# Reading a Nanobody Interface, Swap by Swap

Our starting design is a 121-residue nanobody, set against a largely helical patch on a response regulatory domain-containing protein from Alphaproteobacteria. Every structure and binding outcome here comes from computation rather than experiment.

Target: MTELCRVLYVDDDPDLRSMAELALGTVGGLAVTLCADGAQAPMLARVSQAQMVLLDVVMPGLDGPGTLAALRADDFTASLPVLFVTAKDTDAERAELLALGAVGVITKPLDLMGMAAQVKAIWAGLPGE

Starting design: EVQLVESGGGTVQPGGSLRLSCEVSGTISRVLFTGWDRQAPGKQRELVATILSDGTIFYADSVKGRFAISRDKDKNTVYLEMNNLKPEDTAVYYCDVLYLDEDTGVYERSWGQGTQVTVSS

Predicted structure:
């Protein structure tokens, strides 16, 4: 089983990007690449060799669903697991995001101490090699 | 439909220079990136240089300082200036683009047939 080491975090909010780096990087030991603009996510995922993308749902310009569609269109990123990050935690919202092809959903506010363990657990549960 | 036509490849000695061109035809909008990949014999395809939608430019570490990417929006052409070429730069170079096709509403990635660059010593 390949261990999770590198993630891309996509969110237009600089405070959330800083919090994600603390939670995933400092606390979680992951190499975190931060992305402020969904349109840049496919290339940043490739150049950083990200293994998983955490993707905010609501962003100006290219939103989370649009960013996922762009990732799927590029063969270098088309198979990357995507976790949506959302403030909306209804059964309907979760089902919609999973139907788009996400492997999971993380609810805001970001859990500084627990987020990395949650992400790693989702990674470990993905269909393997 | 978008089509990409590369030109400018060839054989040069170490330390030489080449300029690659890529003409992009068709109506495209919402370009997320355009740039150049390369593939050497027996190796995986790798990124060389790319221009993102906001004008941000990335270079692979192996070419940084020697290669320069640019775009002429009026001619819909992407260039790669390659200076101080080394034998390890020998590869087929591909121009590519990731864009939204507004007629279909689908993101697509397209690339050309490639152009050979050979640096012989």
């Amino acid at each position: 089983m390949t261990e999770l080491c590198r993630v891309l975090y996509v969110d237009d909010d600089p405070d959330l990007r800083s919090m994600a780096e603390l939670a995933l990087g400092t606390v979680g030991g992951l190499a975190v690449t931060l992305c402020a603009d969904g349109a840049q996510a496919p290339m940043l995922a490739r150049v950083s060799q990200a293994q998983m993308v955490l993707l905010d749902v609501v962003m100006p310009g290219l939103d989370g669903p649009g960013t996922l569609a762009a990732l799927r269109a590029d063969d270098f990123t088309a198979s990357l697991p995507v976790l949506f990050v959302t403030a909306k935690d209804t059964d309907a919202e979760r089902a919609e995001l999973l139907a788009l092809g996400a492997v999971g959903v993380i609810t805001k506010p970001l859990d500084l101490m627990g987020m990395a363990a949650q992400v790693k657990a989702i990674w470990a549960g993905l269909p393997g090699e | 439909e978008v089509q990409l036509v590369e030109s400018g490849g060839g054989t040069v000695q170490p330390g030489g220079s080449l300029r690659l061109s890529c003409e992009v035809s068709g109506t495209i909008s919402r370009v997320l990136f355009t740039g150049w990949d390369r593939q050497a014999p027996g190796k995986q395809r790798e990124l060389v240089a790319t221009i993102l939608s906001d004008g941000t430019i990335f270079y692979a570490d192996s070419v940084k300082g020697r290669f320069a990417i640019s775009r002429d929006k009026d001619k819909n052409t992407v260039y790669l200036e390659m200076n101080n070429l080394k034998p390890e730069d020998t590869a087929v170079y591909y121009c590519d683009v990731l864009y939204l096709d507004e007629d279909t509403g689908v993101y697509e990635r397209s690339w050309g047939q490639g152009t050979q660059v050979t640096v012989s010593s």

Numbering runs sequentially along each chain, without an antibody scheme. The binder's F33, L47, T50, L52 and F58 gather around target M43, while its framework D37 forms a salt bridge with target R46. From CDR3, L98 and Y107 rest on helical surface, and R109 reaches a loop holding target D74, D75 and F76.

Each mutant is compared with the parent sequence, meaning the best design so far. Swaps are always in the binder.

## Mutant 1

Q: In CDR2, F58 lies against target M43 and L44. R109 forms salt bridges with target D74 and D75 but sits near the positive target R46. Should we expect F58→Y + R109→Q to be a downgrade?

A: No, a predicted upgrade, and it becomes the parent sequence. Y58 keeps the same partners. Q109 hydrogen-bonds to target D74 and the backbone of D75. Binder F33 now reaches target D74, while binder W111 hydrogen-bonds to target D75 and touches F76. Relief of charge repulsion may help, though neither swap is tested alone.

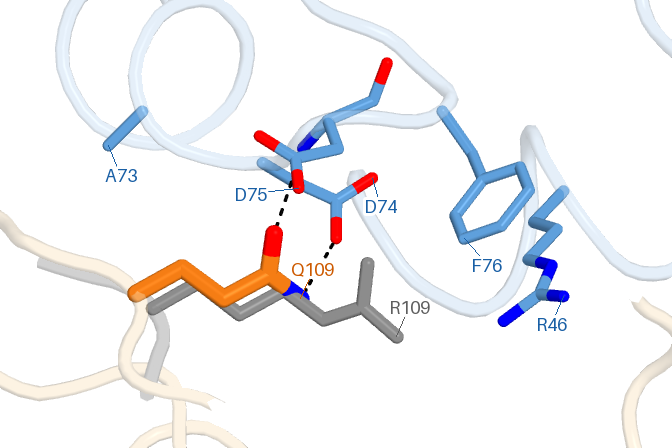
R109→Q beside target R46, D74, D75 and F76, with the old side chain gray, the new one orange and target residues blue. These views use one predicted model apiece and draw its polar contacts as dashes; a bond that most other predictions lack is treated as absent in the text.

## Mutant 2

Q: F33 in CDR1 and T50 in CDR2 both touch target M43, with F33 also meeting target D74. D54 in CDR2 hydrogen-bonds to target Q40. Does F33→M + T50→I + D54→Q leave predicted binding unchanged?

A: No, it falls sharply. M33 and I50 still reach target M43, but binder L47 loses it. Q54 only grazes target Q40, and binder Q109 loses its hydrogen bond to target D74. Greasy side chains alone seem insufficient here; shape probably matters too.

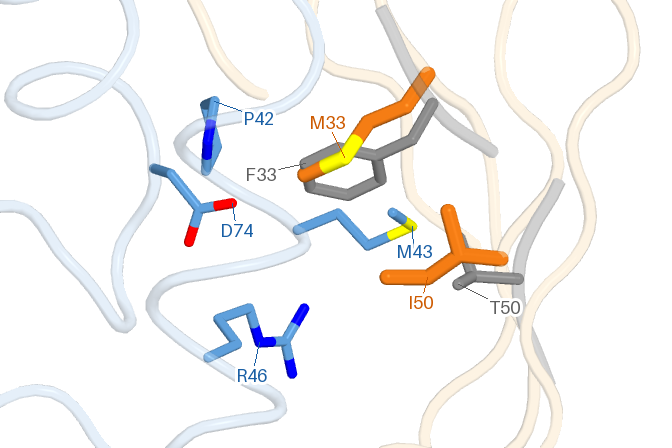
F33→M + T50→I beside target P42, M43, R46 and D74.

## Mutant 3

Q: F33 and Y58 flank target M43. In CDR3, L98 touches target P42, A73 and D74, while E108 brushes target A73. Is predicted binding lost with F33→P + Y58→F + L98→I + E108→L?

A: Yes, it declines steeply, and the binder cannot be placed reliably. Proline removes an aromatic ring and constrains the backbone, a plausible cost, but the other swaps may contribute.

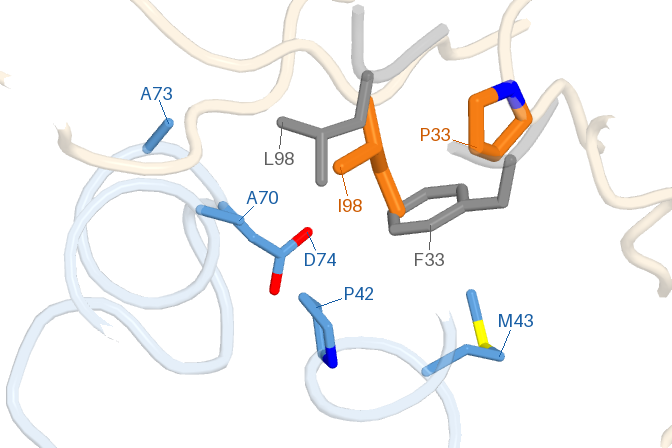
L98→I + F33→P laid onto the parent's pose, near target P42, M43, A73 and D74.

## Mutant 4

Q: T50 touches target M43, and L98 sits against target P42, A73 and D74. Does T50→V + L98→I leave modelled binding intact?

A: No, it is badly impaired, with no dependable pose. Valine removes threonine's hydroxyl, and isoleucine moves leucine's branch toward the backbone. Both look conservative, so at least one position probably needs a close fit.

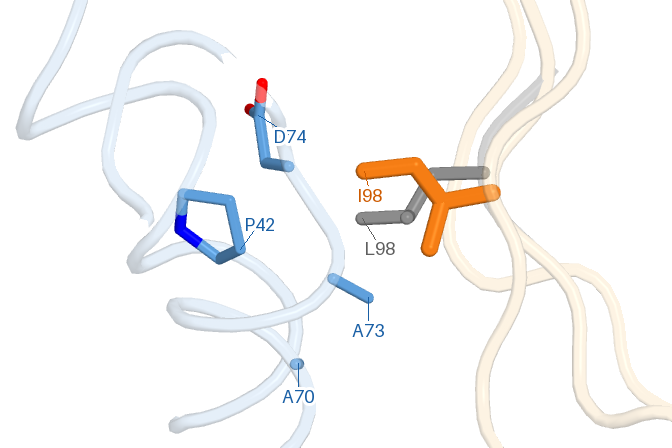
L98→I beside target P42, A70, A73 and D74.

## Mutant 5

Q: F33, T50, L52 and Y58 all surround target M43. L52 also touches target Q40, and Y58 target L44. Would you keep F33→L + T50→V + L52→P + Y58→H or drop it?

A: Drop it; predicted binding suffers greatly. L33 and V50 stay on target M43, but P52 hardly reaches it and H58 moves to target V47. Binder D96 replaces binder D37 in the salt bridge with target R46. Thinner cover over the methionine probably unsettles the interface.

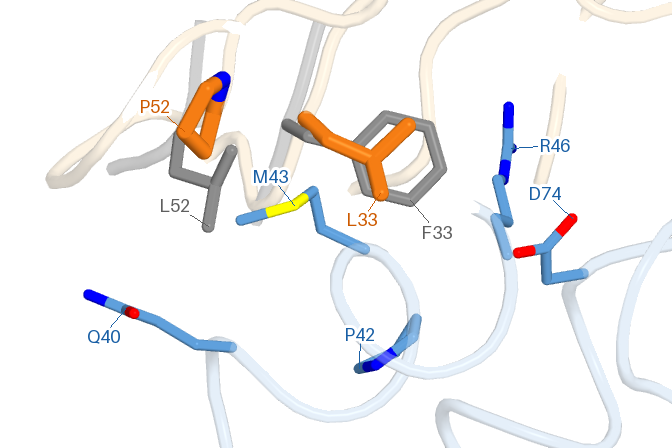
F33→L + L52→P near target Q40, P42, M43 and R46.

## Mutant 6

Q: In CDR1, L32 touches target A39, and F33 touches target M43 and D74. Y107 lies across target L62, A69 and A70. Does L32→E + F33→R + Y107→W do anything to predicted binding at all?

A: Yes, it weakens it severely, leaving the pose uncertain. Charges arrive at largely nonpolar contacts, and tryptophan adds bulk. Either could be costly.

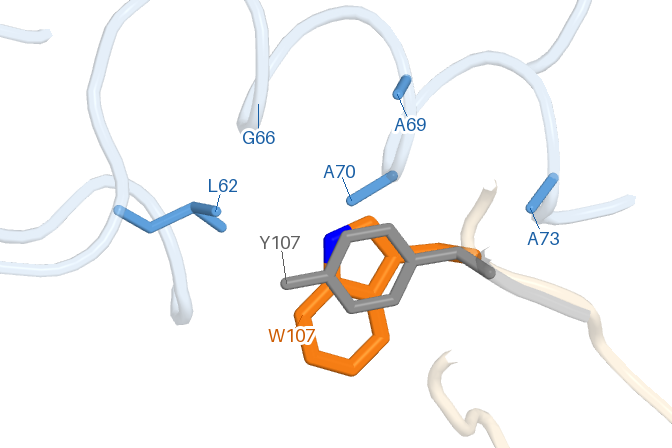
Y107→W laid onto the parent's pose, near target L62, A69 and A70.

## Mutant 7

Q: L32 meets target A39, F33 and Y58 meet target M43, and T56 in CDR2 skims target Q40. Is L32→K + F33→L + T56→L + Y58→Q an expected downgrade?

A: Yes, a large predicted downgrade, without a trustworthy pose. Both aromatic rings beside target M43 disappear, and a leucine at the edge seems unable to compensate.

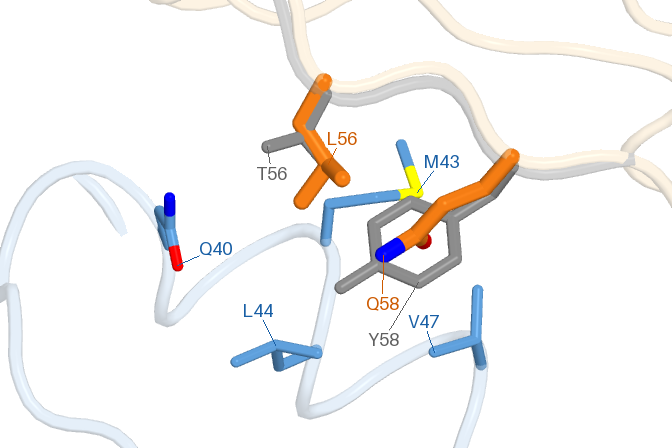
Y58→Q + T56→L laid onto the parent's pose, near target Q40, M43, L44 and V47.

## Mutant 8

Q: L32 touches target A39, L98 target P42 and A73, and Y107 the patch around target A69. Q109 hydrogen-bonds to the target's acidic loop. Does L32→F + L98→I + Y107→S + Q109→L leave computed binding unchanged?

A: No, it goes far down, and no pose is convincing. Serine cannot cover what a ring covers, and leucine's side chain cannot hydrogen-bond, so CDR3 may lose both kinds of grip.

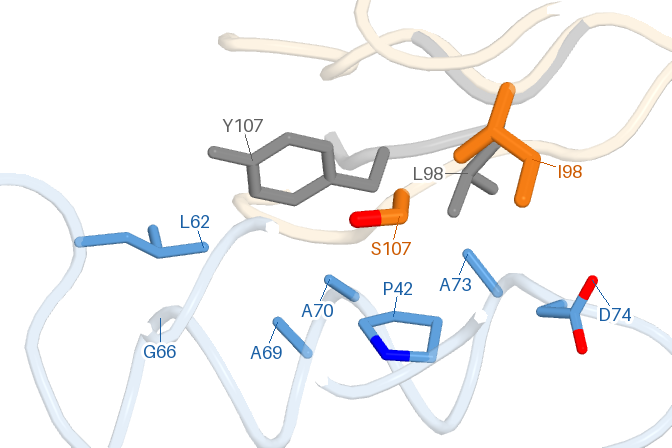
Y107→S + L98→I laid onto the parent's pose, near target P42, L62, A69 and A73.

## Mutant 9

Q: F33 rests on target M43 and D74, and Y107 on target L62, A69 and A70. Is modelled binding lost with F33→E + Y107→K?

A: Yes, it drops heavily, and the placement becomes unreliable. Glutamate would likely repel target D74, while lysine would bring a charge to a nonpolar patch.

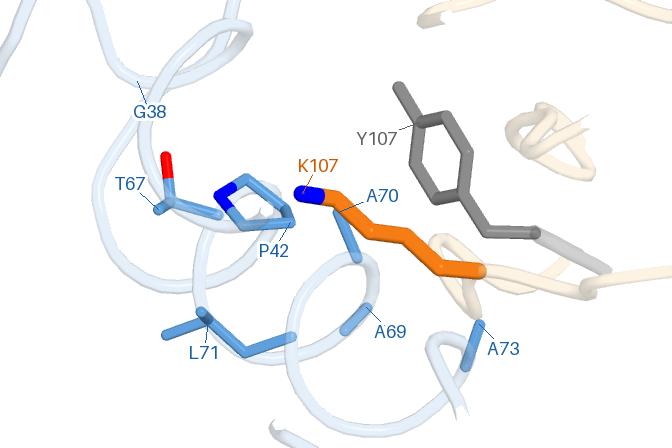
Y107→K laid onto the parent's pose, near target A69, A70 and A73.

## Mutant 10

Q: F33 touches target M43 and D74, S53 in CDR2 grazes target A39, and Y107 covers target L62, A69 and A70. Does F33→R + S53→N + Y107→F leave predicted binding intact?

A: No, it is greatly impaired, with no settled pose. Arginine might pair with target D74, but probably suits target M43 poorly. It also appears in mutant 6, making it a suspect, though never an isolated one.

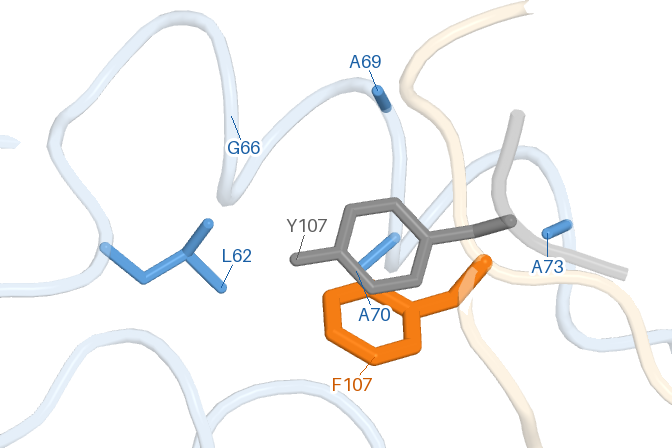
Y107→F laid onto the parent's pose, near target L62, A69 and A70.

## Mutant 11

Q: D54 hydrogen-bonds to target Q40, Y58 touches target M43 and L44, and L98 touches target P42, A73 and D74. Would you keep or drop D54→Y + Y58→H + L98→K?

A: Drop it; expected binding is much worse, and the pose is doubtful. Burying lysine against proline and alanine is plausibly expensive, even near an aspartate, and both CDR2 contacts change too.

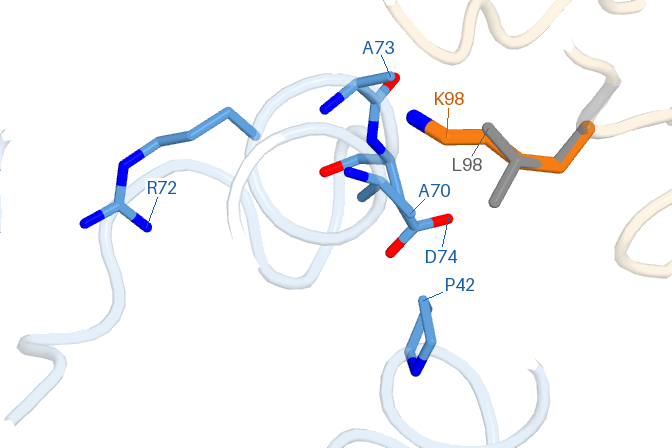
L98→K laid onto the parent's pose, near target P42, A73 and D74.

## Mutant 12

Q: L52 lies against target Q40 and M43, and Y58 against target M43 and L44. Does L52→R + Y58→D do anything to computed binding?

A: Yes, it weakens it drastically, and no reliable complex emerges. These target residues offer no opposite charge, so the newcomers would probably shed water for little return.

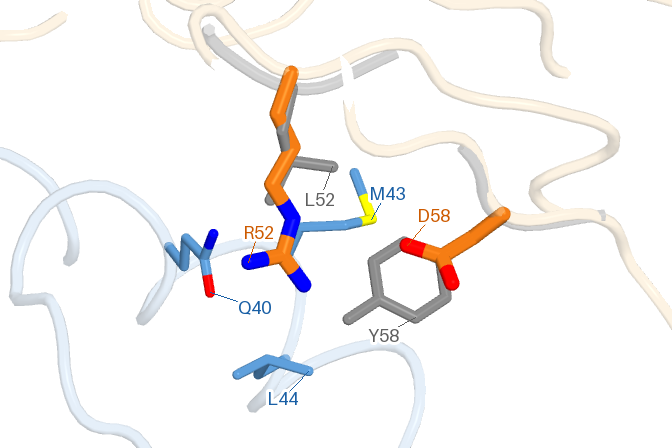
L52→R + Y58→D laid onto the parent's pose, near target Q40, M43 and L44.

## Mutant 13

Q: D54 hydrogen-bonds to target Q40, while R30 in CDR1 and E102 in CDR3 make no lasting target contact. Should R30→S + D54→S + E102→R count as a predicted downgrade?

A: No, a predicted upgrade, and our new parent sequence. S54 keeps the hydrogen bond, S30 and R102 still lack steady partners, and binder F33 loses target D74. The contacts do not explain the gain. A more positive binder may suit this acidic target.

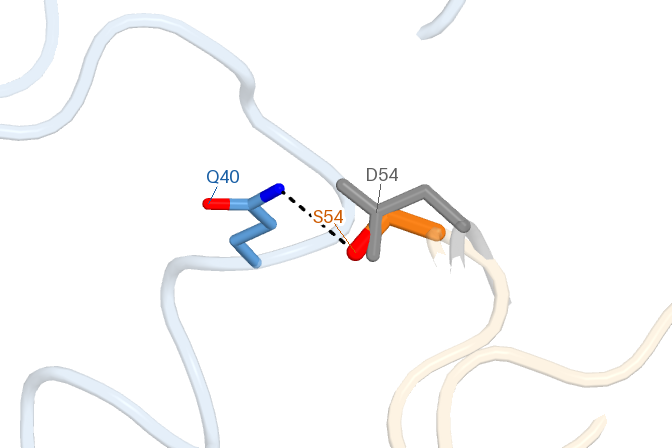
D54→S beside target Q40.

## Mutant 14

Q: L32 touches target A39, L52 target Q40 and M43, and Y107 target L62, A69 and A70. Does L32→K + L52→I + Y107→P leave modelled binding unchanged?

A: No, it plunges, and the pose cannot be trusted. A nonpolar contact changes in every CDR, and proline may both uncover the target patch and bend CDR3.

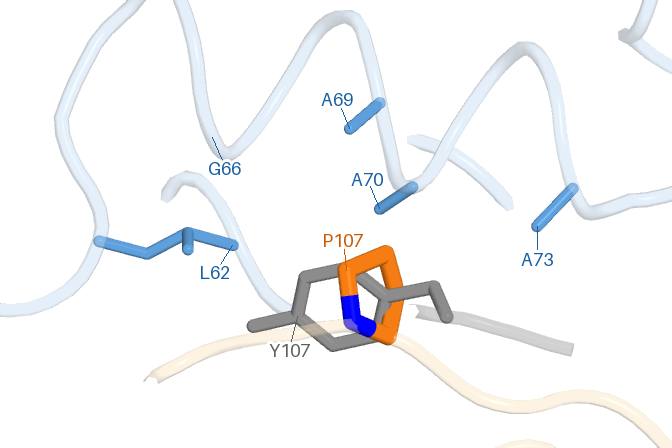
Y107→P beside target L62, A69 and A70.

## Mutant 15

Q: F33 touches target M43, Y107 covers target L62, A69 and A70, E108 brushes target A73, and Q109 hydrogen-bonds to target D74 and the D75 backbone. Is predicted binding lost with F33→Y + Y107→F + E108→R + Q109→H?

A: No, it is gained, and these swaps carry forward. Y33 keeps target M43 and hydrogen-bonds to target D74. F107 covers the same patch, suggesting the old hydroxyl is dispensable, and R108 remains peripheral. H109 gives up the hydrogen bond to target D74, keeps the backbone one and adds contact with target F76. Keeping the rings while extending polar contact plausibly helps, but no swap earns credit alone.

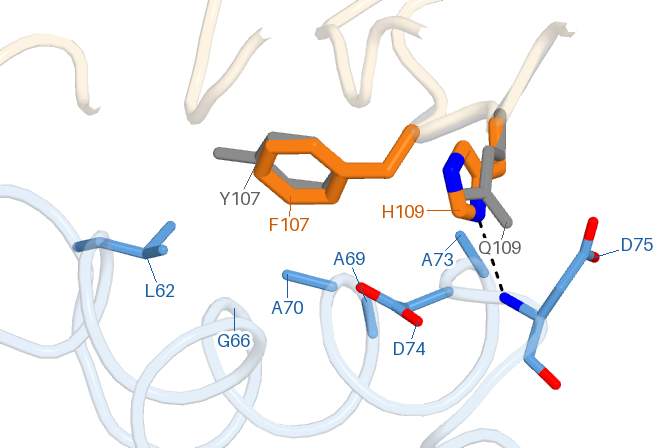
Y107→F + Q109→H near target L62, A69, A70, D74 and D75.

## What this target wants

Mutant 15 is the best design overall, predicted to bind far better than the start, with a confidently modelled interface.

Final design: EVQLVESGGGTVQPGGSLRLSCEVSGTISSVLYTGWDRQAPGKQRELVATILSSGTIYYADSVKGRFAISRDKDKNTVYLEMNNLKPEDTAVYYCDVLYLDRDTGVFRHSWGQGTQVTVSS

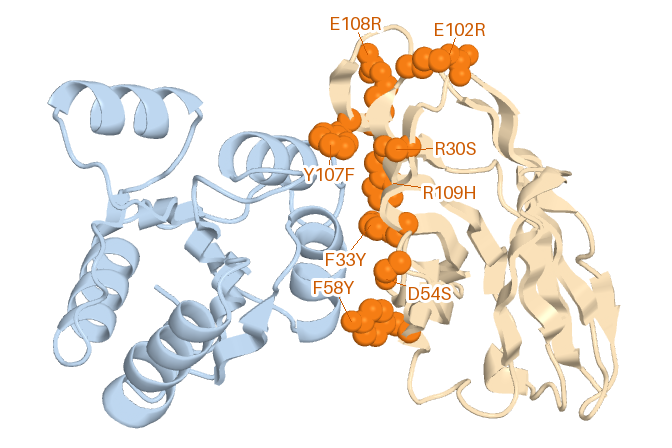
The final complex, with the target pale blue, the binder pale orange and side chains that differ from the start as orange spheres.

The predictions favor enclosing target M43 with binder L47, T50, L52 and aromatic rings at 33 and 58. Tyrosine at 33 can also hydrogen-bond to target D74. They favor nonpolar cover elsewhere: binder L32 on target A39, L98 on target P42 and A73, and phenylalanine or tyrosine at 107 over target L62, A69 and A70.

For polar contacts, they favor binder D37 paired with target R46, and glutamine or histidine at 109, alongside binder W111, against the target's acidic loop. Binder positions 30, 54, 102 and 108 tolerate changes of charge.

They disfavor charges or prolines at the nonpolar contacts, loss of the rings, and even mild reshaping at binder positions 50 and 98. Since every mutant combines swaps, these are patterns across the predictions rather than verdicts on single residues.